The target is a PaREP1 domain-containing protein from Thermoprotei, and the sequence used here may represent a single domain of it. The site spans its N-terminal loop, the faces of several helices and a pair of strands rich in basic residues.

Target sequence: MVQELPKPWFNLEAYKKTRLEEAKYEAEIARKFLEQNLIRNAAGKAFQAWKALVAALAVDKRNELEKLYPGYVKIRGNKRVKRVDWVILIMPTTLLKEVAMIISDEVNNFTNMALLLHQYQYNGPDKEGVVSFYRSDEMAKQDILRLLSEIDKLTAS

Starting design, a 92-residue minibinder: QSDYVDLNIDFDELDDLADSGDPDEVSRFFDSILENIPIDSDIDRLFYQENEEDNTVSLLDEDGDELAKVTFEPDEFARAIMFLIMLFFFLN

Here is the predicted structure of the unmutated complex.
Amino acid sequence: MVQELPKPWFNLEAYKKTRLEEAKYEAEIARKFLEQNLIRNAAGKAFQAWKALVAALAVDKRNELEKLYPGYVKIRGNKRVKRVDWVILIMPTTLLKEVAMIISDEVNNFTNMALLLHQYQYNGPDKEGVVSFYRSDEMAKQDILRLLSEIDKLTAS
Amino acid sequence: QSDYVDLNIDFDELDDLADSGDPDEVSRFFDSILENIPIDSDIDRLFYQENEEDNTVSLLDEDGDELAKVTFEPDEFARAIMFLIMLFFFLN
Repeated sequence: MVQELPKPWFNLEAYKKTRLEEAKYEAEIARKFLEQNLIRNAAGKAFQAWKALVAALAVDKRNELEKLYPGYVKIRGNKRVKRVDWVILIMPTTLLKEVAMIISDEVNNFTNMALLLHQYQYNGPDKEGVVSFYRSDEMAKQDILRLLSEIDKLTAS
Repeated sequence: QSDYVDLNIDFDELDDLADSGDPDEVSRFFDSILENIPIDSDIDRLFYQENEEDNTVSLLDEDGDELAKVTFEPDEFARAIMFLIMLFFFLN
């Protein structure tokens, strides 16, 4: 099936819709990994789903985010783009918490969980709590399910 | 004969690059890819089509001509689409 790519600069609503569909797709993959007992893979997909959701919700907060990310970023050739638009598109993990704080208390709180799951994805379970606060795969699985449930809630409308 | 470009994107590398938040590094990544794709910088509309049998997605112009084909690992379809959207963003 042929589909049109959203043009992010001119159609933020189409971009938002695409990121919401991305979030739903990645969340379903995370659930499939949980069914296979591949907990670290599930964490990775749940985190990607959450980032896509935050990017979608950030569209609605563009004016507020522009205050945090003013100015321009130089891209290809001599072109410049507004930094806020670059942030919404790329949604770097290093800025994820700051963006989430602008969106809502709920999104901010679940972003803490998402970042812990991201750390767990890379480091695995850690009984000592040094490189991951999830001491077991089962602890991580419970939070993955909570994060996926929140994604379902926020994409339902 | 096809005139499209095969793209083999390492999405873990793209994630690490994007996660750094370094606009110059991100721009260089997309510049290197766009240099090789026959896309006019003023193109206004792009399309895509999933090829489920071989885990690829085709980037198409509005005439339906294939410009590039992205190969991805299973379960990476959504990331391939987002990559194409980013590519469109960095075009022109």

All structures here are computed, and every verdict on binding is a prediction drawn from a modelled interface, not a measurement. Each variant is made from and compared with the working design, the best one up to that point. Replacements are always in the binder.

The first variant is P23->E + E35->D, both in helix 2. P23 rests against target V73 and W86, while E35 only grazes target R76. The modelled interface improves, and this variant becomes the working design. E23 keeps the proline's contacts and adds a salt bridge to target R83, D35 forms one with target R76, and binder S27 gains a hydrogen bond to the backbone of target K74. Better pairing with this basic surface is the likely reason, though neither replacement can be credited alone.

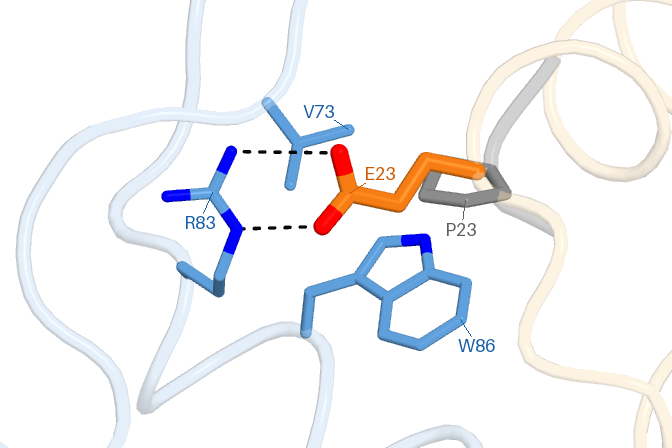
P23->E is shown with target V73, R83 and W86, with the old side chain in gray, the new one in orange and target residues in blue. Throughout, dashed lines are the polar contacts of just the one model drawn; the description keeps to bonds found in a majority of the models.

In D75->E + M82->Q, the loop residue D75 initially touches target I29 and hydrogen-bonds through its backbone to target K45, and M82 in helix 3 lies against target R19 and E22. The pair is computed to be neutral and is not kept. E75 retains the backbone bond but trades target I29 for packing against K45. Q82 leaves target E22 and hydrogen-bonds to the backbone of target L89. These exchanges may roughly cancel.

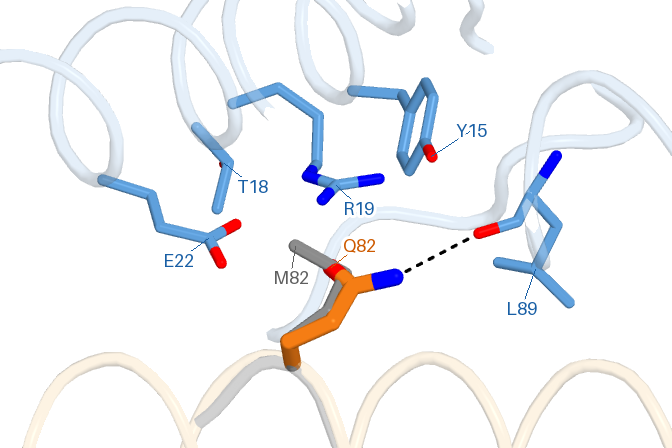
M82->Q is shown with target Y15, T18, R19, E22 and L89.

G21->Y puts an aromatic ring at a loop position that only skims target W86, P92 and T94. This replacement is computed to be unfavorable. The tyrosine contacts those residues and target L95, but nearby binder D19 loses its salt bridge to target K51 and its hydrogen bond to the backbone of target T93, gaining one to target H118. The added packing seems not to repay the disturbance of this polar network.

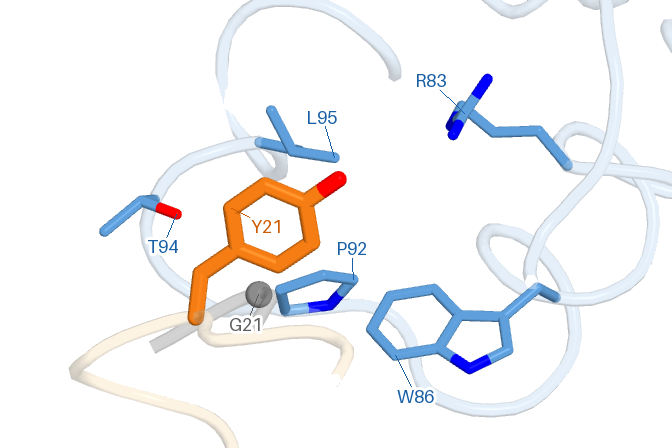
G21->Y appears beside target R83, W86, P92, T94 and L95.

Q49->N + F89->L alters a strand 2 residue next to target V2 and a helix 3 ring surrounded by target P8, W9, V81, D85, W86 and L89. The modelled interface deteriorates. N49 stays against V2 and adds a hydrogen bond to the backbone of target M1, whereas the new leucine no longer reaches target P8 or D85. Poorer filling of this largely hydrophobic pocket is a plausible cause, but the replacements are not tested separately.

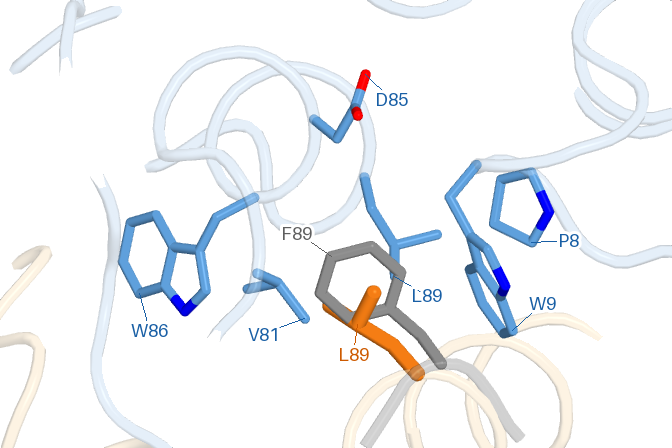
F89->L is shown among target P8, W9, V81, D85, W86 and L89.

Both positions in I85->H + L91->F belong to helix 3. I85 contacts target L5, P6, P8, Y15 and T18, and L91 has only marginal contact with target R76 and K79. The combination is computed to be unfavorable. H85 loses target Y15, while F91 settles against target I75, W86 and I90. A polar imidazole may suit the mostly nonpolar surroundings of position 85 poorly, although the larger ring at 91 could also be responsible.

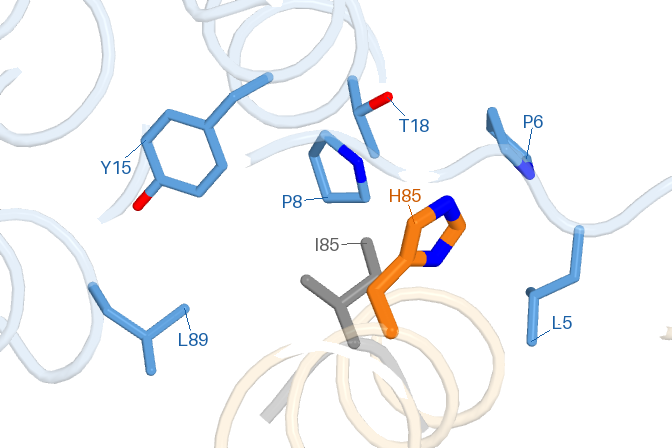
I85->H is drawn with target L5, P6, P8, Y15, T18 and L89.

A78->F enlarges a helix 3 residue whose methyl group meets target E22 and Y25. The replacement is computed to be favorable and joins E23 and D35 in the working design. F78 keeps both neighbors and extends to target E21. Elsewhere, the backbone of binder D44 gains a hydrogen bond to target K7, and packing along helix 3 rearranges. The ring probably helps by covering more of the target helix, where tyrosine and the methylene groups of glutamate offer nonpolar surface.

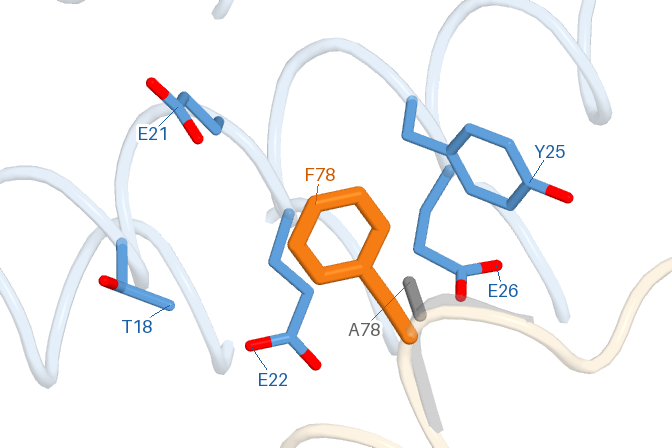
A78->F is shown with target T18, E21, E22, Y25 and E26.

D15->E + F78->Y lengthens a helix 1 residue that hardly reaches target Q48 and adds a hydroxyl to the ring lying on target E21, E22 and Y25. The modelled interface is about as good as before, so the working design stands. E15 forms a hydrogen bond to Q48, and Y78 preserves the phenylalanine's contacts. Either ring appears acceptable, and the new bond may do little more than replace bonds to water.

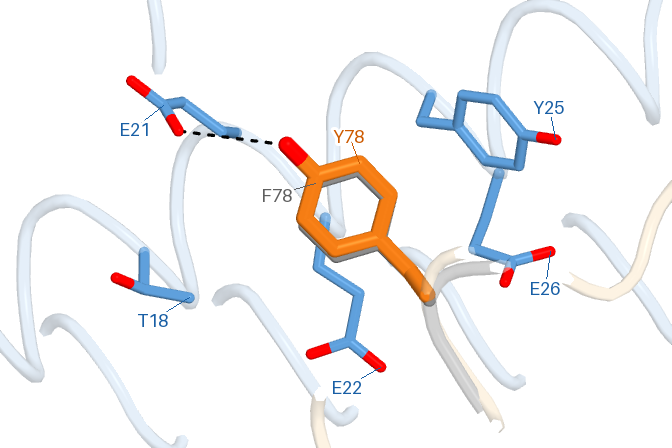
F78->Y appears with target T18, E21, E22, Y25 and E26.

L34->A shortens a helix 2 side chain that leans on target R76. Here the modelled interface deteriorates. Alanine still touches the arginine, but the salt bridge between binder D31 and target R76 disappears. This suggests that the bulk of leucine holds the flexible arginine where the binder's acidic groups can engage it.

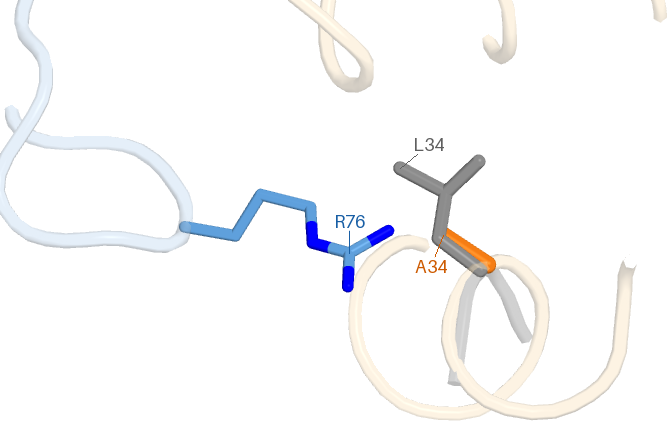
L34->A is shown beside target R76.

M86->G removes a helix 3 side chain in contact with target L89 and I90. The computed effect is negligible, and the working design keeps methionine. Glycine retains only a faint contact with target L89. Since the packing is lost without evident cost, even with a residue that generally destabilizes helices, it probably contributes little to predicted binding.

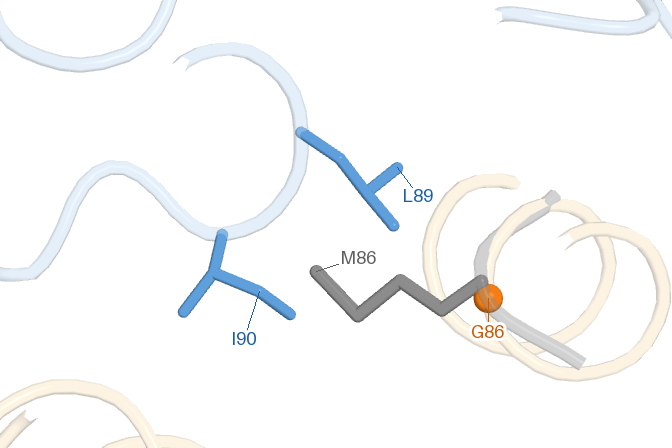
M86->G is drawn with target L89 and I90.

S41->A + L84->R changes a loop serine that brushes target K79 and a helix 3 leucine that sits against target L5. The pair is computed to be strongly unfavorable. Neither new residue holds a stable contact with the target, and distant contacts suffer too: binder D19 loses hydrogen bonds to target T93 and T94, and binder D75 leaves target I29. Placing a charge at a hydrophobic contact is the likelier cause, but a contribution from position 41 cannot be excluded.

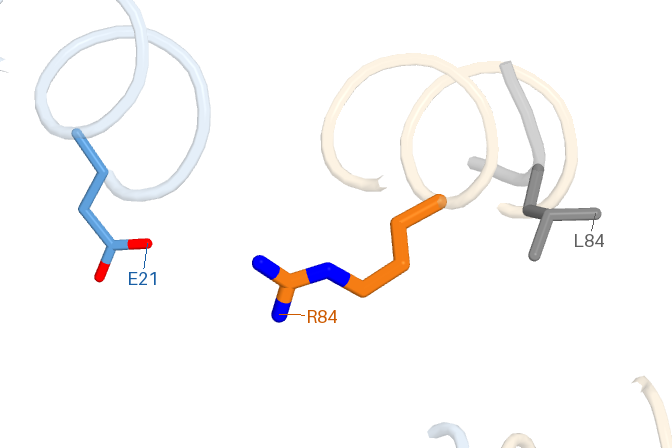
L84->R is shown with target E21, with the old binder superimposed on the new pose.

In E23->K + Y48->M, the original glutamate touches target V73 and W86 and pairs with target R83. Y48, in strand 2, lies along target Q3, E4 and L5 and hydrogen-bonds to Q3, including backbone to backbone. The modelled interface deteriorates sharply. The binder shifts on the target, neither new residue finds a lasting partner, and binder S27, D31 and D44 also lose contacts. Charge repulsion near R83 and loss of the aromatic ring at the target's N-terminus could each contribute.

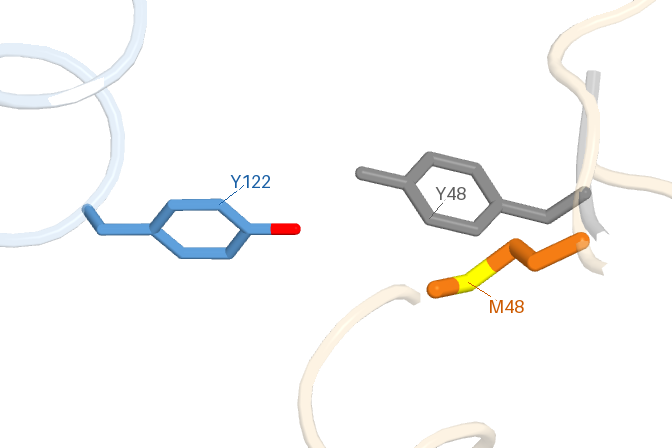
Y48->M is shown with target Y122, with the old binder superimposed on the new pose.

I85->V trims one carbon from a helix 3 residue that now contacts target P6 and P8. The prediction is essentially unchanged, and isoleucine stays. Valine touches both prolines as well as target Y15, so a slightly smaller branched hydrophobic side chain seems sufficient here.

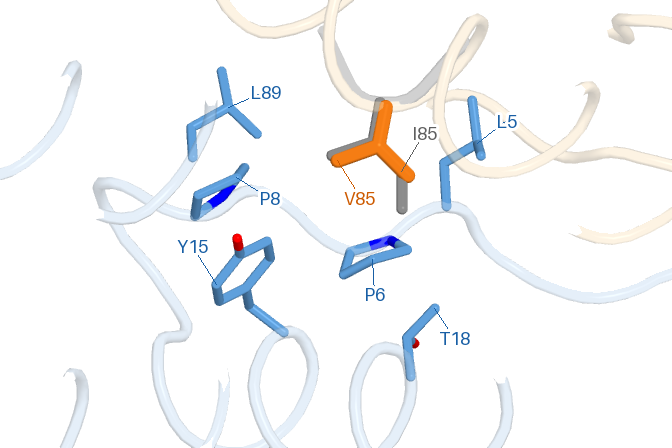
I85->V appears among target L5, P6, P8, Y15, T18 and L89.

I81->V makes the same change one helical turn earlier, where the side chain only grazes target L5 and T18. It is computed to be neutral and is not carried forward. Valine makes the same glancing contacts, consistent with a position that bears little of the interface.

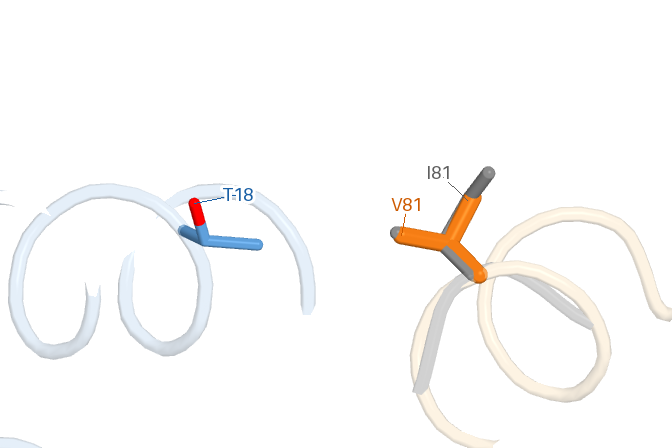
I81->V is shown beside target T18.

E23->L + F78->N replaces the glutamate that engages target V73, R83 and W86 and the ring that covers target E21, E22 and Y25. Together they are computed to be highly unfavorable. L23 maintains the packing but cannot form the salt bridge to R83, and N78 does not reach E21. Binder D19 and S27 lose hydrogen bonds as well. The loss of charge pairing and of aromatic coverage may both matter, in unknown proportions.

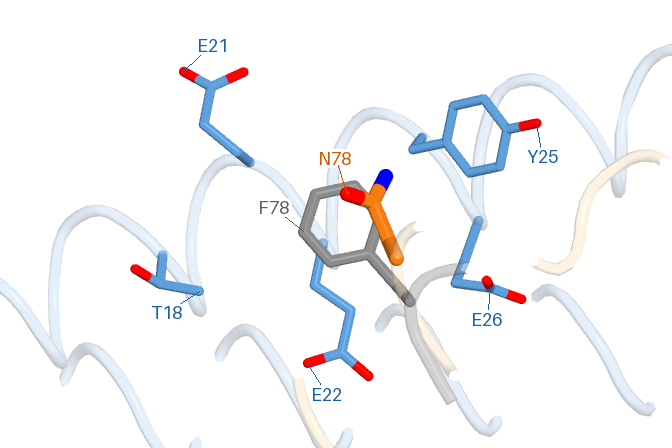
F78->N is drawn with target T18, E21, E22, Y25 and E26.

F88->Y adds a hydroxyl to a helix 3 ring nestled against target L5, K7 and W9. The modelled interface holds level, and the working design is unchanged. Tyrosine keeps these contacts and adds target P6, while binder I85 regains target T18. The ring common to both residues presumably supplies most of the useful packing.

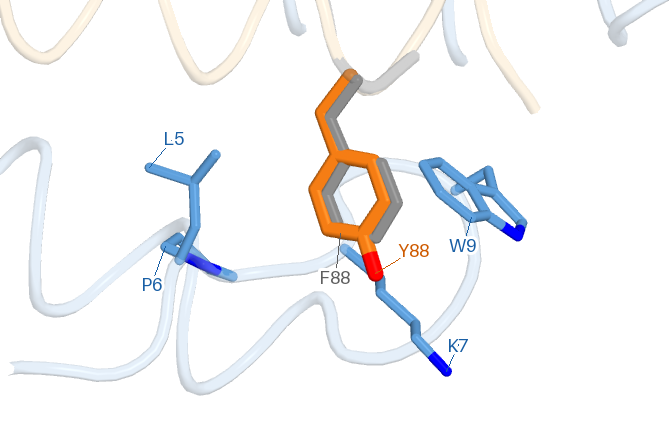
F88->Y is shown with target L5, P6, K7 and W9.

Y48->N puts a small amide in place of the strand 2 tyrosine that hydrogen-bonds to target Q3 and covers target Q3, E4 and L5. The modelled interface deteriorates severely. The variant cannot be placed reliably on the target, so no new contacts can be assigned. Tyrosine probably secures the backbone pairing with the target's N-terminal segment, a role that asparagine, with less surface and a weaker preference for strands, would fill poorly. The earlier variant with methionine here fits this reading.

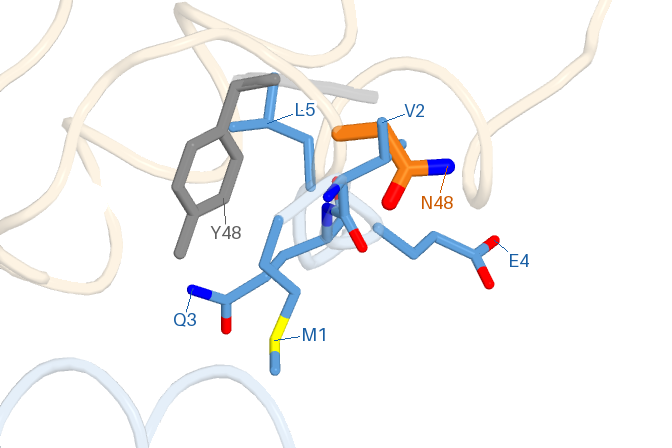
Y48->N is shown with target M1, V2, Q3, E4 and L5, with the variant superimposed on the earlier design's pose.

The best design overall carries P23->E + E35->D + A78->F. It is computed to be far more favorable than the starting design, and its interface is predicted with confidence.

Final sequence: QSDYVDLNIDFDELDDLADSGDEDEVSRFFDSILDNIPIDSDIDRLFYQENEEDNTVSLLDEDGDELAKVTFEPDEFFRAIMFLIMLFFFLN

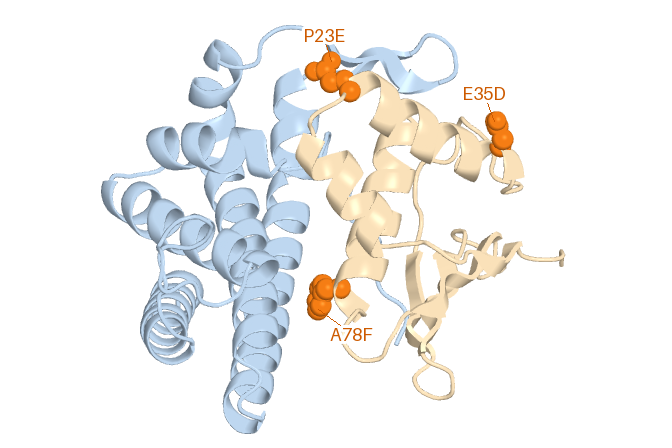
The whole final complex is shown with the target in pale blue, the binder in pale orange and the side chains that differ from the start as orange spheres.

Against this target, the predictions favor a binder that combines backbone pairing, acidic side chains and aromatic packing. Binder residues 46 to 49 run along target V2 to L5, with tyrosine preferred at 48, while binder D44 and R45 pair with target K7 and E4. Acidic residues at binder positions 23, 31 and 35 meet target R83 and R76, supported by leucine at 34, and binder D19 links to target K51, T93 and T94. On helix 3, the favored pattern is an aromatic ring at 78 and 88, leucine at 84, isoleucine or valine at 85 and phenylalanine at 89. The evidence is most direct for positions 34, 48 and 78, where single replacements change the outcome. The preferences at 23, 35, 84 and 89 rest on paired replacements, and positions 81 and 86 tolerate the smaller residues tried.

The predictions argue against shrinking binder L34 or Y48 and against a bulky ring at position 21. Less directly, they disfavor removing or reversing the charge at 23, reducing the side chain at 89, and putting polar or charged residues at 78, 84 or 85. Added contacts do not reliably improve predicted binding, especially when they come at the expense of existing salt bridges and hydrogen bonds.